Side-chain choices in a nanobody against an archaeal SUI1 homolog

The target is the protein translation factor SUI1 homolog from Thermococcus onnurineus: MPRIVNPLDEMLFKEVLKEQQRIRVYIEKARYGKLKTIIEGIDEKEFDLEDIAKKLKAKLACGGTVKKGRIELQGDHREKVKKLLADLGFSEDLIEIE

The starting binder is a nanobody (VHH): QVQLVETGGGLVQPGGSLRLSCTASGFLFEFLTMHWVRQAPGKGLEWLSSININGDKTSYADSVKGRFTISRDNAKNTLYLQMNSLQPDDTAVYFCARTPVGSRSGKLDYWGQGTQVTVSS

Computed backbone of the complex, before any changes:
């Protein structure tokens, strides 16, 4: 086996193969009859959820926040979120729209 | 479909220069940190360089610092590596790679097929 010159490469490959986390996208009711889109399952220890939320808000032209390990987006964005998360580098086969 | 296509490799004499290009499609290139890595014959992957989304923050492995320059053109979805003062030890397949938005570890989740660089007399 070739010697690892950058141990980060070996760690990244093994982490990706070992960690198959499902990302769930679903709707919750907000105040005054409005809807919000919830993205749950992105590990905040591995990912900066605020940065991801910032990019999603910019692309969807909506408000939102990060709360207790979940990304919350104003409105119903289920049709777009799976593709957008894939465009940001998350595996589409691990993203489920509920 | 995500694609990263590396071009610009070839045969060059020691001391020579090459410029590699990596054309990206199927994702929002301008939102992702990009990297160059290489694999020499019989060796593992070696990280070479990284560049942030705006192109204003770069980092380099000690082995290439001062000789290689990473850059990007977000309008063209293209990543570049300018390689100067090439030596035989730089012989490898060169890959561009990406990191998902928000990643704290900097893990690489995709790379292209690579382009061969051979430095020989």

The site combines helical target residues, including I52, K55, K59, D87 and L88, with a largely acidic loop running from E44 to D48. The binder's CDR1 loop lies against the helical part, while CDR3 reaches from target L88 to the acidic loop. Numbering is sequential along each chain and follows no antibody scheme. All structures and effects on binding described here are computed predictions, not laboratory measurements.

The first variant carries S105L, at a CDR3 serine that only grazes target L12 and E46. It is disfavored by the calculation, so the starting design remains the current lead. No reliable pose emerges for the variant, though a bulky leucine may be hard to fit at this edge of the interface.

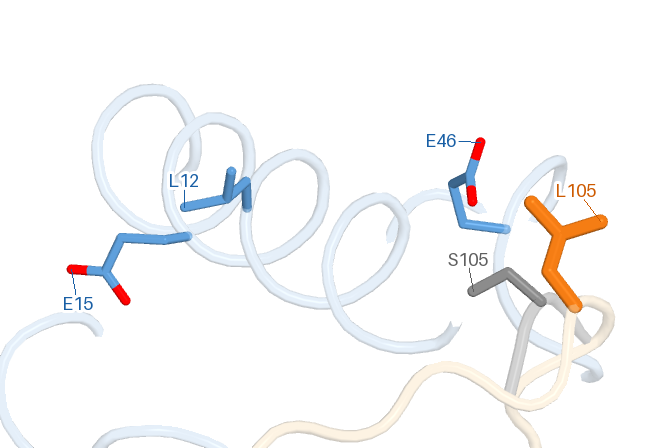
S105L is shown with target L12, E15 and E46, with the old side chain gray, the new one orange and target residues blue. These views use one predicted model apiece and draw its polar contacts as dashes; some don't hold up in repeat predictions, and the text doesn't count them.

In CDR1, L28S replaces a leucine that rests on target K59 and D87 and shares a backbone hydrogen bond with D87. The calculation strongly disfavors it. The binder can no longer be placed with confidence. Serine could make the same backbone bond in principle, so the likely loss is leucine's nonpolar packing.

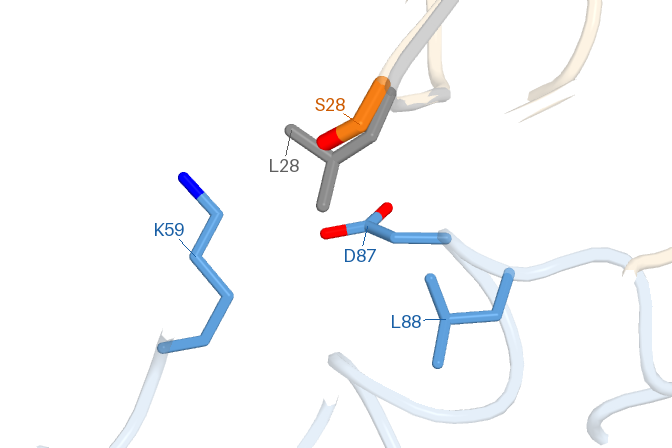
L28S is laid onto the earlier pose beside target K59, D87 and L88.

The mutation S103V alters a CDR3 serine that lies against target F47. This variant is disfavored, and its placement is uncertain. Valine might seem a natural partner for an aromatic ring, but its extra bulk may crowd a stretch where the two backbones run close together.

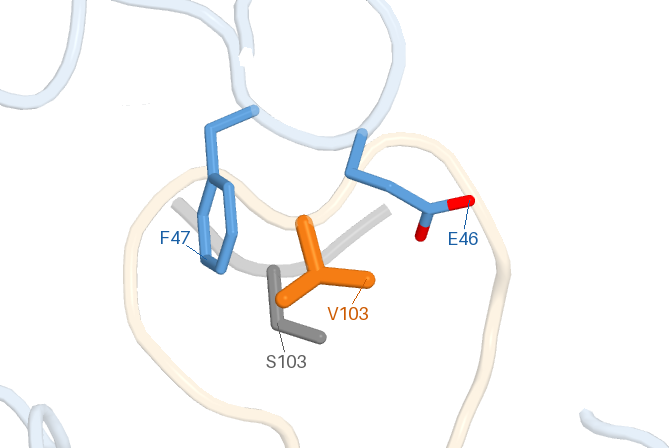
S103V is shown with target E46 and F47.

Next door, G102F puts a ring on a glycine whose backbone hydrogen bonds to target D51 and to the backbone of D48. It is heavily disfavored by the calculation, which finds no dependable pose. Glycine has no side chain and allows unusual backbone angles, and either property could be needed for so close an approach.

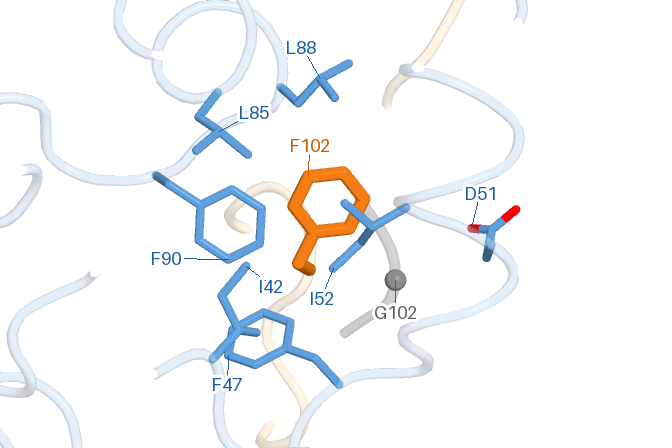
G102F is laid onto the earlier pose among target residues including F47, D51, I52 and L88.

With D109F, a CDR3 aspartate that just brushes target G89 becomes aromatic. The calculation disfavors the exchange and leaves the binding geometry unresolved. So faint an original contact does not explain the loss.

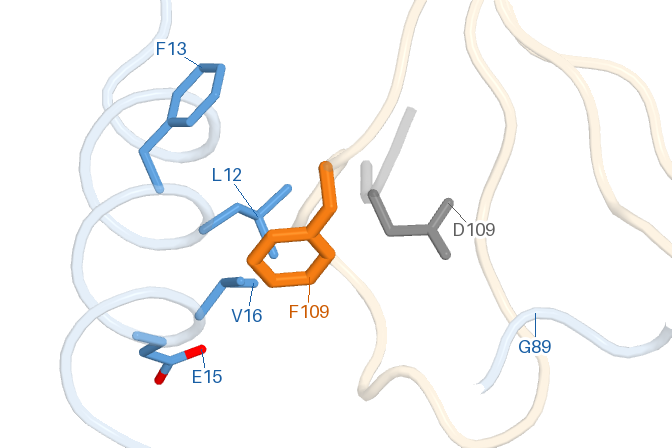
D109F is laid onto the earlier pose near target F13, V16 and G89.

The variant P100M replaces the CDR3 proline that sits against target G89. It is disfavored relative to the current lead. In a shifted pose, methionine reaches target F47 and F90 as well as G89, binder E30 forms a salt bridge with target K59, and binder K107 meets target M11. Added contacts need not make a better design: proline restricts the backbone, and its hold on the loop's shape may be worth more.

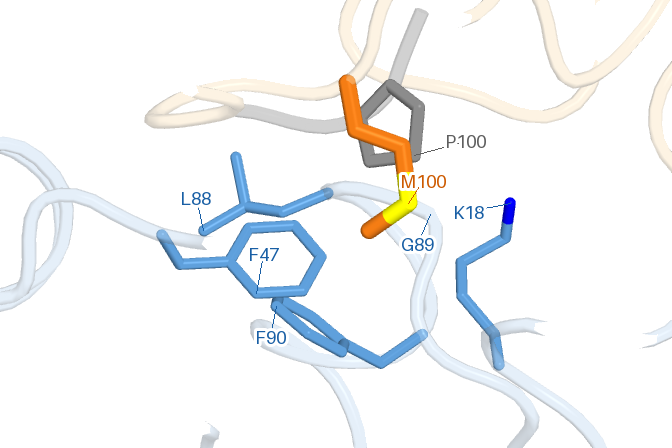
P100M is shown with target F47, G89 and F90.

Back in CDR1, F31N removes a ring that lies across target K55, K59 and L88. The calculation disfavors this by a wide margin and offers no trustworthy pose. The hydrocarbon stems of the lysines form a nonpolar surface with the leucine, which a small polar asparagine probably cannot cover as phenylalanine does.

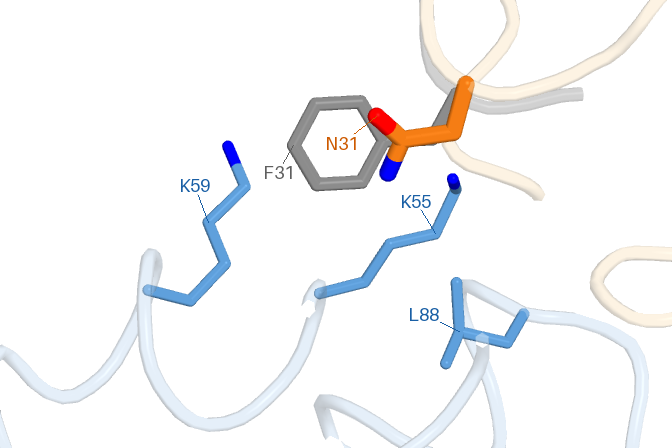
F31N is shown with target K55, K59 and L88.

The mutation S103Y gives the binder serine beside target F47 an aromatic ring of its own. It is strongly disfavored, and no clear binding arrangement is predicted. Tyrosine costs more here than valine does, as would be expected if space at this position is limited.

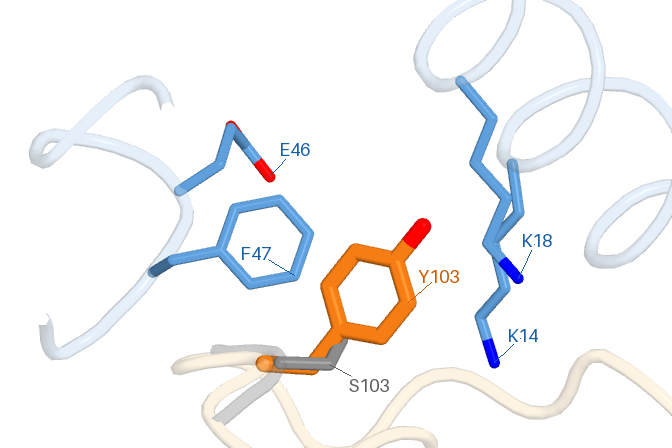
S103Y is shown with target K14, K18, E46 and F47.

In L108M, a CDR3 leucine with no persistent target contact becomes methionine. This variant is favored by the calculation and becomes the current lead. The pose shifts, but methionine makes no lasting contact either, so the contacts do not explain the gain. Its flexible, unbranched chain may let the loop settle differently.

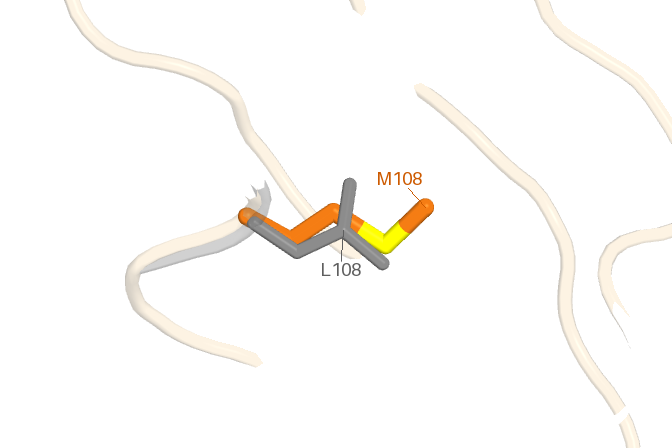
L108M is shown with the old binder laid onto the new pose and no target residue close enough to draw.

On the L108M background, V101A trims a CDR3 valine that nestles against target I52, K55 and L88 and makes a backbone hydrogen bond with L88. The calculation disfavors the smaller residue. The binder adopts a different pose, with the alanine backbone bonding to the backbones of target G89 and S91. Valine's methyl groups probably hold the loop in place on the nonpolar patch.

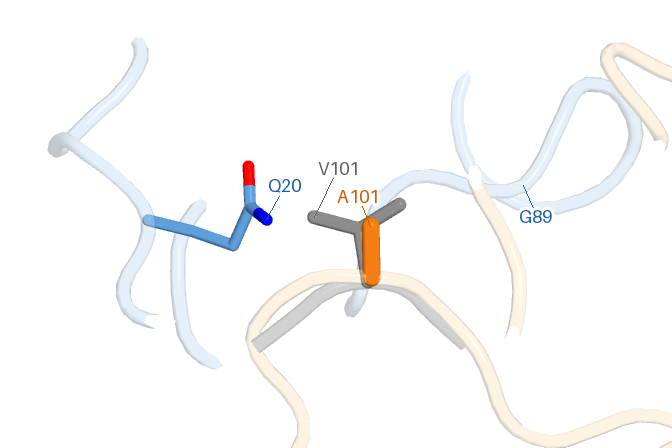
V101A is shown near target Q20 and G89, with the old binder laid onto the new pose.

The mutation G102F is now made in the current lead, where the glycine backbone still bonds to target D48 and D51. Again it is strongly disfavored, with no credible pose. The same result in both backgrounds suggests a local need for glycine's small size or flexibility.

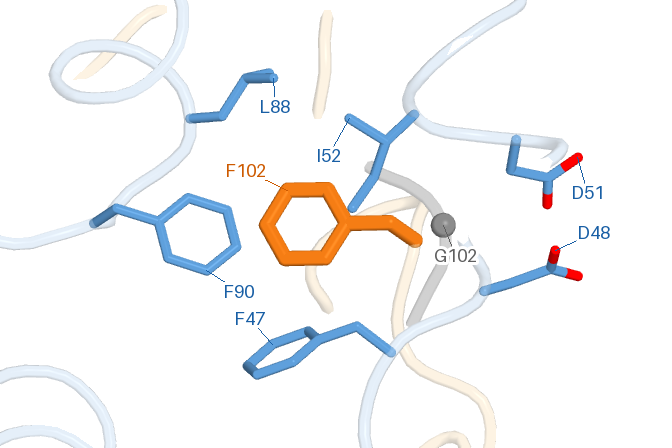
G102F is shown with target F47, D48, D51 and I52.

The variant L28R places a positive charge at the binder leucine that contacts target K59 and D87. The calculation disfavors it sharply and cannot settle on a placement. Arginine could pair with D87, but it would also sit near the positive K59 and give up leucine's compact nonpolar shape, which may outweigh any attraction.

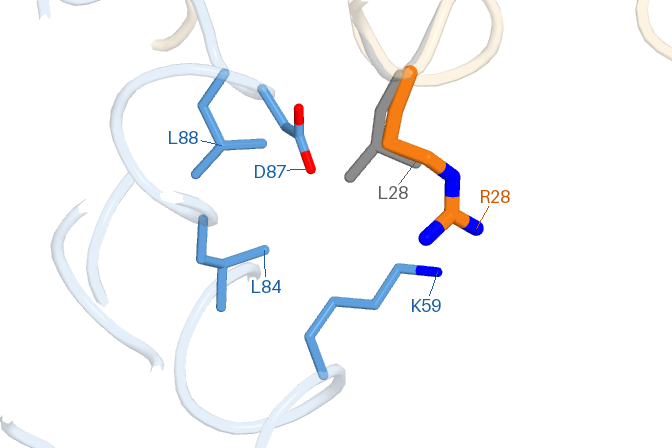
L28R is laid onto the earlier pose beside target K59, L84, D87 and L88.

In CDR2, N54K changes an asparagine that has no regular contact with the target. It is neither clearly favored nor disfavored, and the current lead stays. Although the predicted pose is different, the lysine likewise finds no consistent partner.

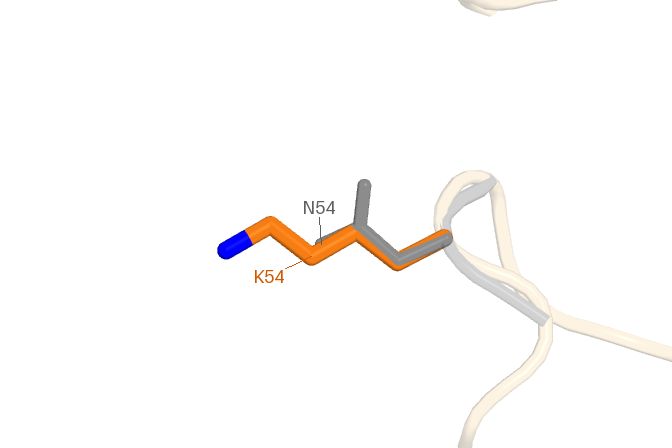
N54K is shown with the old binder laid onto the new pose and no target residue in drawing range.

The mutation L28Y tries an aromatic residue at the CDR1 leucine lying on target K59 and D87. It is disfavored by the calculation. In a different pose, tyrosine hydrogen bonds to target D51, lies against I52, K55 and L88, and makes a backbone bond with L88. It thus takes the patch that binder V101 occupies in the current lead. Tyrosine costs less than serine or arginine, perhaps because it still offers a broad nonpolar surface, but leucine appears to fit best.

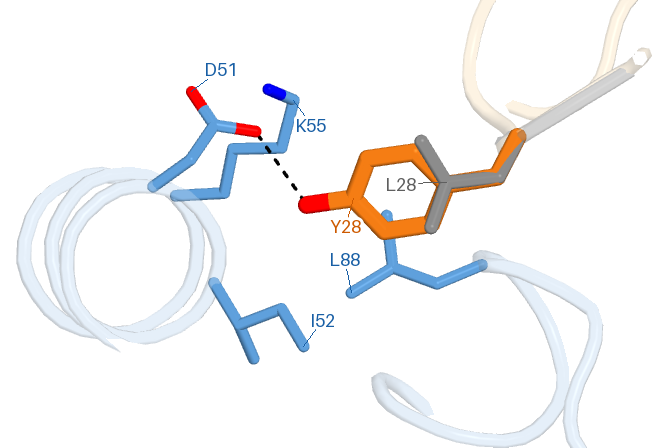
L28Y is shown with target D51, I52, K55 and L88, with the old binder laid onto the new pose.

With N54E, the CDR2 asparagine that lacks a steady target partner becomes acidic. The calculation favors this variant, and the current lead now carries N54E with L108M. The pose shifts and binder framework residue L45 meets target V5, but the glutamate itself makes no stable contact. Long-range attraction to target K55 and K59 is possible, although the neutral result for N54K argues against charge alone.

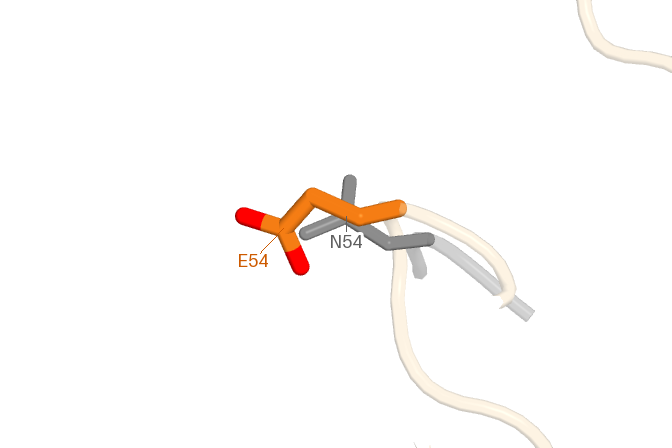
N54E is shown with no target residue close enough to draw.

The adjacent mutation I53D replaces a CDR2 isoleucine that only skims target K55. It is favored by the calculation and joins the current lead. Aspartate forms a salt bridge with K55, and as the pose shifts, the backbone of binder F31 gains a hydrogen bond to that lysine while binder L45 leaves target V5. The gain probably comes from exchanging a marginal nonpolar contact for a charge pair.

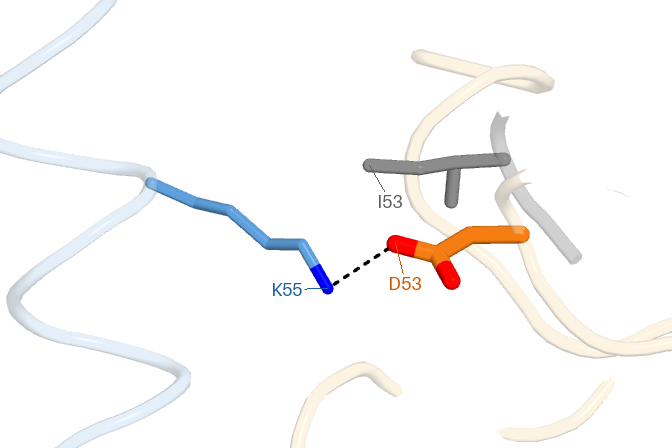
I53D is shown with target K55.

In CDR1, L32V shortens a leucine that leans on target L88. Conservative as it looks, the mutation is strongly disfavored. Valine no longer keeps contact with the target, and the pose shifts. Binder F27 loses its packing against target D87, binder L28 its backbone bond to D87, and binder F31 its bond to target K55. Leucine's reach seems to keep much of CDR1 seated.

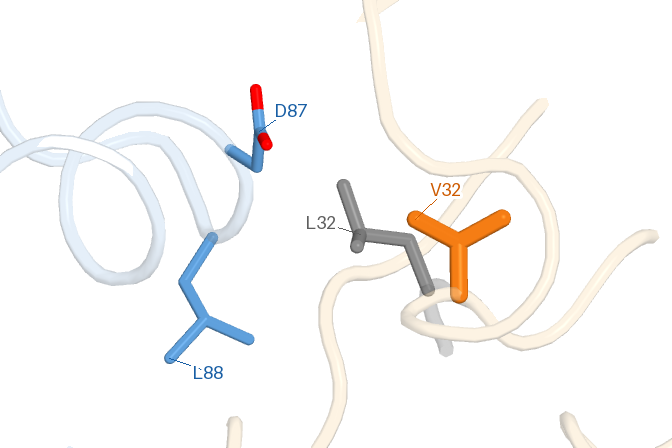
L32V is shown with target D87 and L88.

The variant K107Y changes a CDR3 lysine that has no sustained target contact. The calculation is essentially indifferent, so the mutation is not kept. In a shifted pose, tyrosine lies against target R3, V16, E19 and F47 and hydrogen bonds to Q20. Binder H35 also meets target P2, and binder L45 meets target I4 and N6. Many of these contacts involve the target's N-terminal end, which may be too mobile to add much predicted affinity.

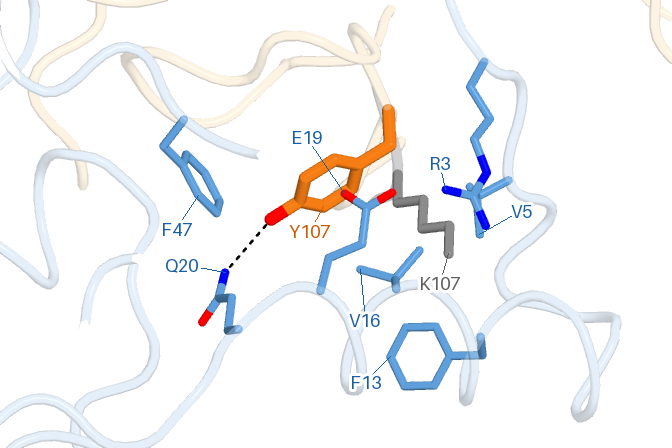
K107Y is shown with target R3, V16, E19, Q20 and F47.

The best design overall combines I53D, N54E and L108M: QVQLVETGGGLVQPGGSLRLSCTASGFLFEFLTMHWVRQAPGKGLEWLSSINDEGDKTSYADSVKGRFTISRDNAKNTLYLQMNSLQPDDTAVYFCARTPVGSRSGKMDYWGQGTQVTVSS

The calculation strongly favors it over the start, and its interface is predicted with confidence. It retains the central CDR1 and CDR3 packing, adds polar bonds to target K55, and rests binder D109 against target F13.

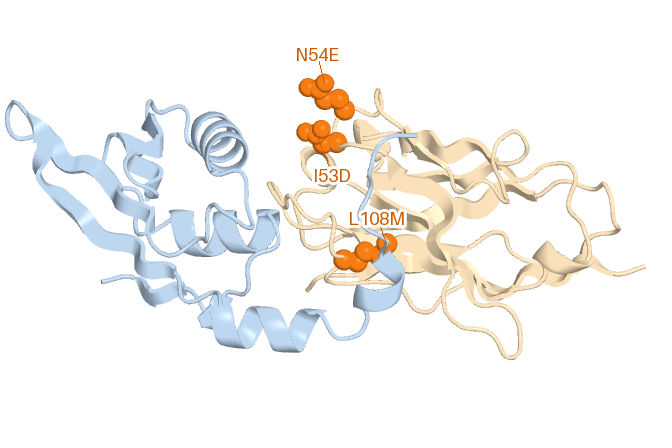
The final complex is shown with the target pale blue, the binder pale orange and the side chains that differ from the start as orange spheres.

For this target, the predictions favor a binder that covers the nonpolar surface around target I52, L88 and the stems of K55 and K59 with closely fitted hydrophobic side chains. In the binder, that means leucine at 28 and 32, phenylalanine at 31 and valine at 101, with F27 alongside on target D87. They also favor a compact CDR3 with P100, G102 and S103, in which G102 and R104 hydrogen bond to the backbone of the target's acidic loop. At the rim, aspartate at binder position 53 pairs with target K55, while glutamate at 54 and methionine at 108 are favored for less clear reasons.

The predictions disfavor shortening the hydrophobic anchors or making them polar, placing tyrosine at 28, trading P100 for methionine, and adding bulk at binder positions 102, 103, 105 or 109. Extra peripheral contacts alone do not ensure a predicted gain, so the favored course is to preserve the central fit and complement the charge at its edge.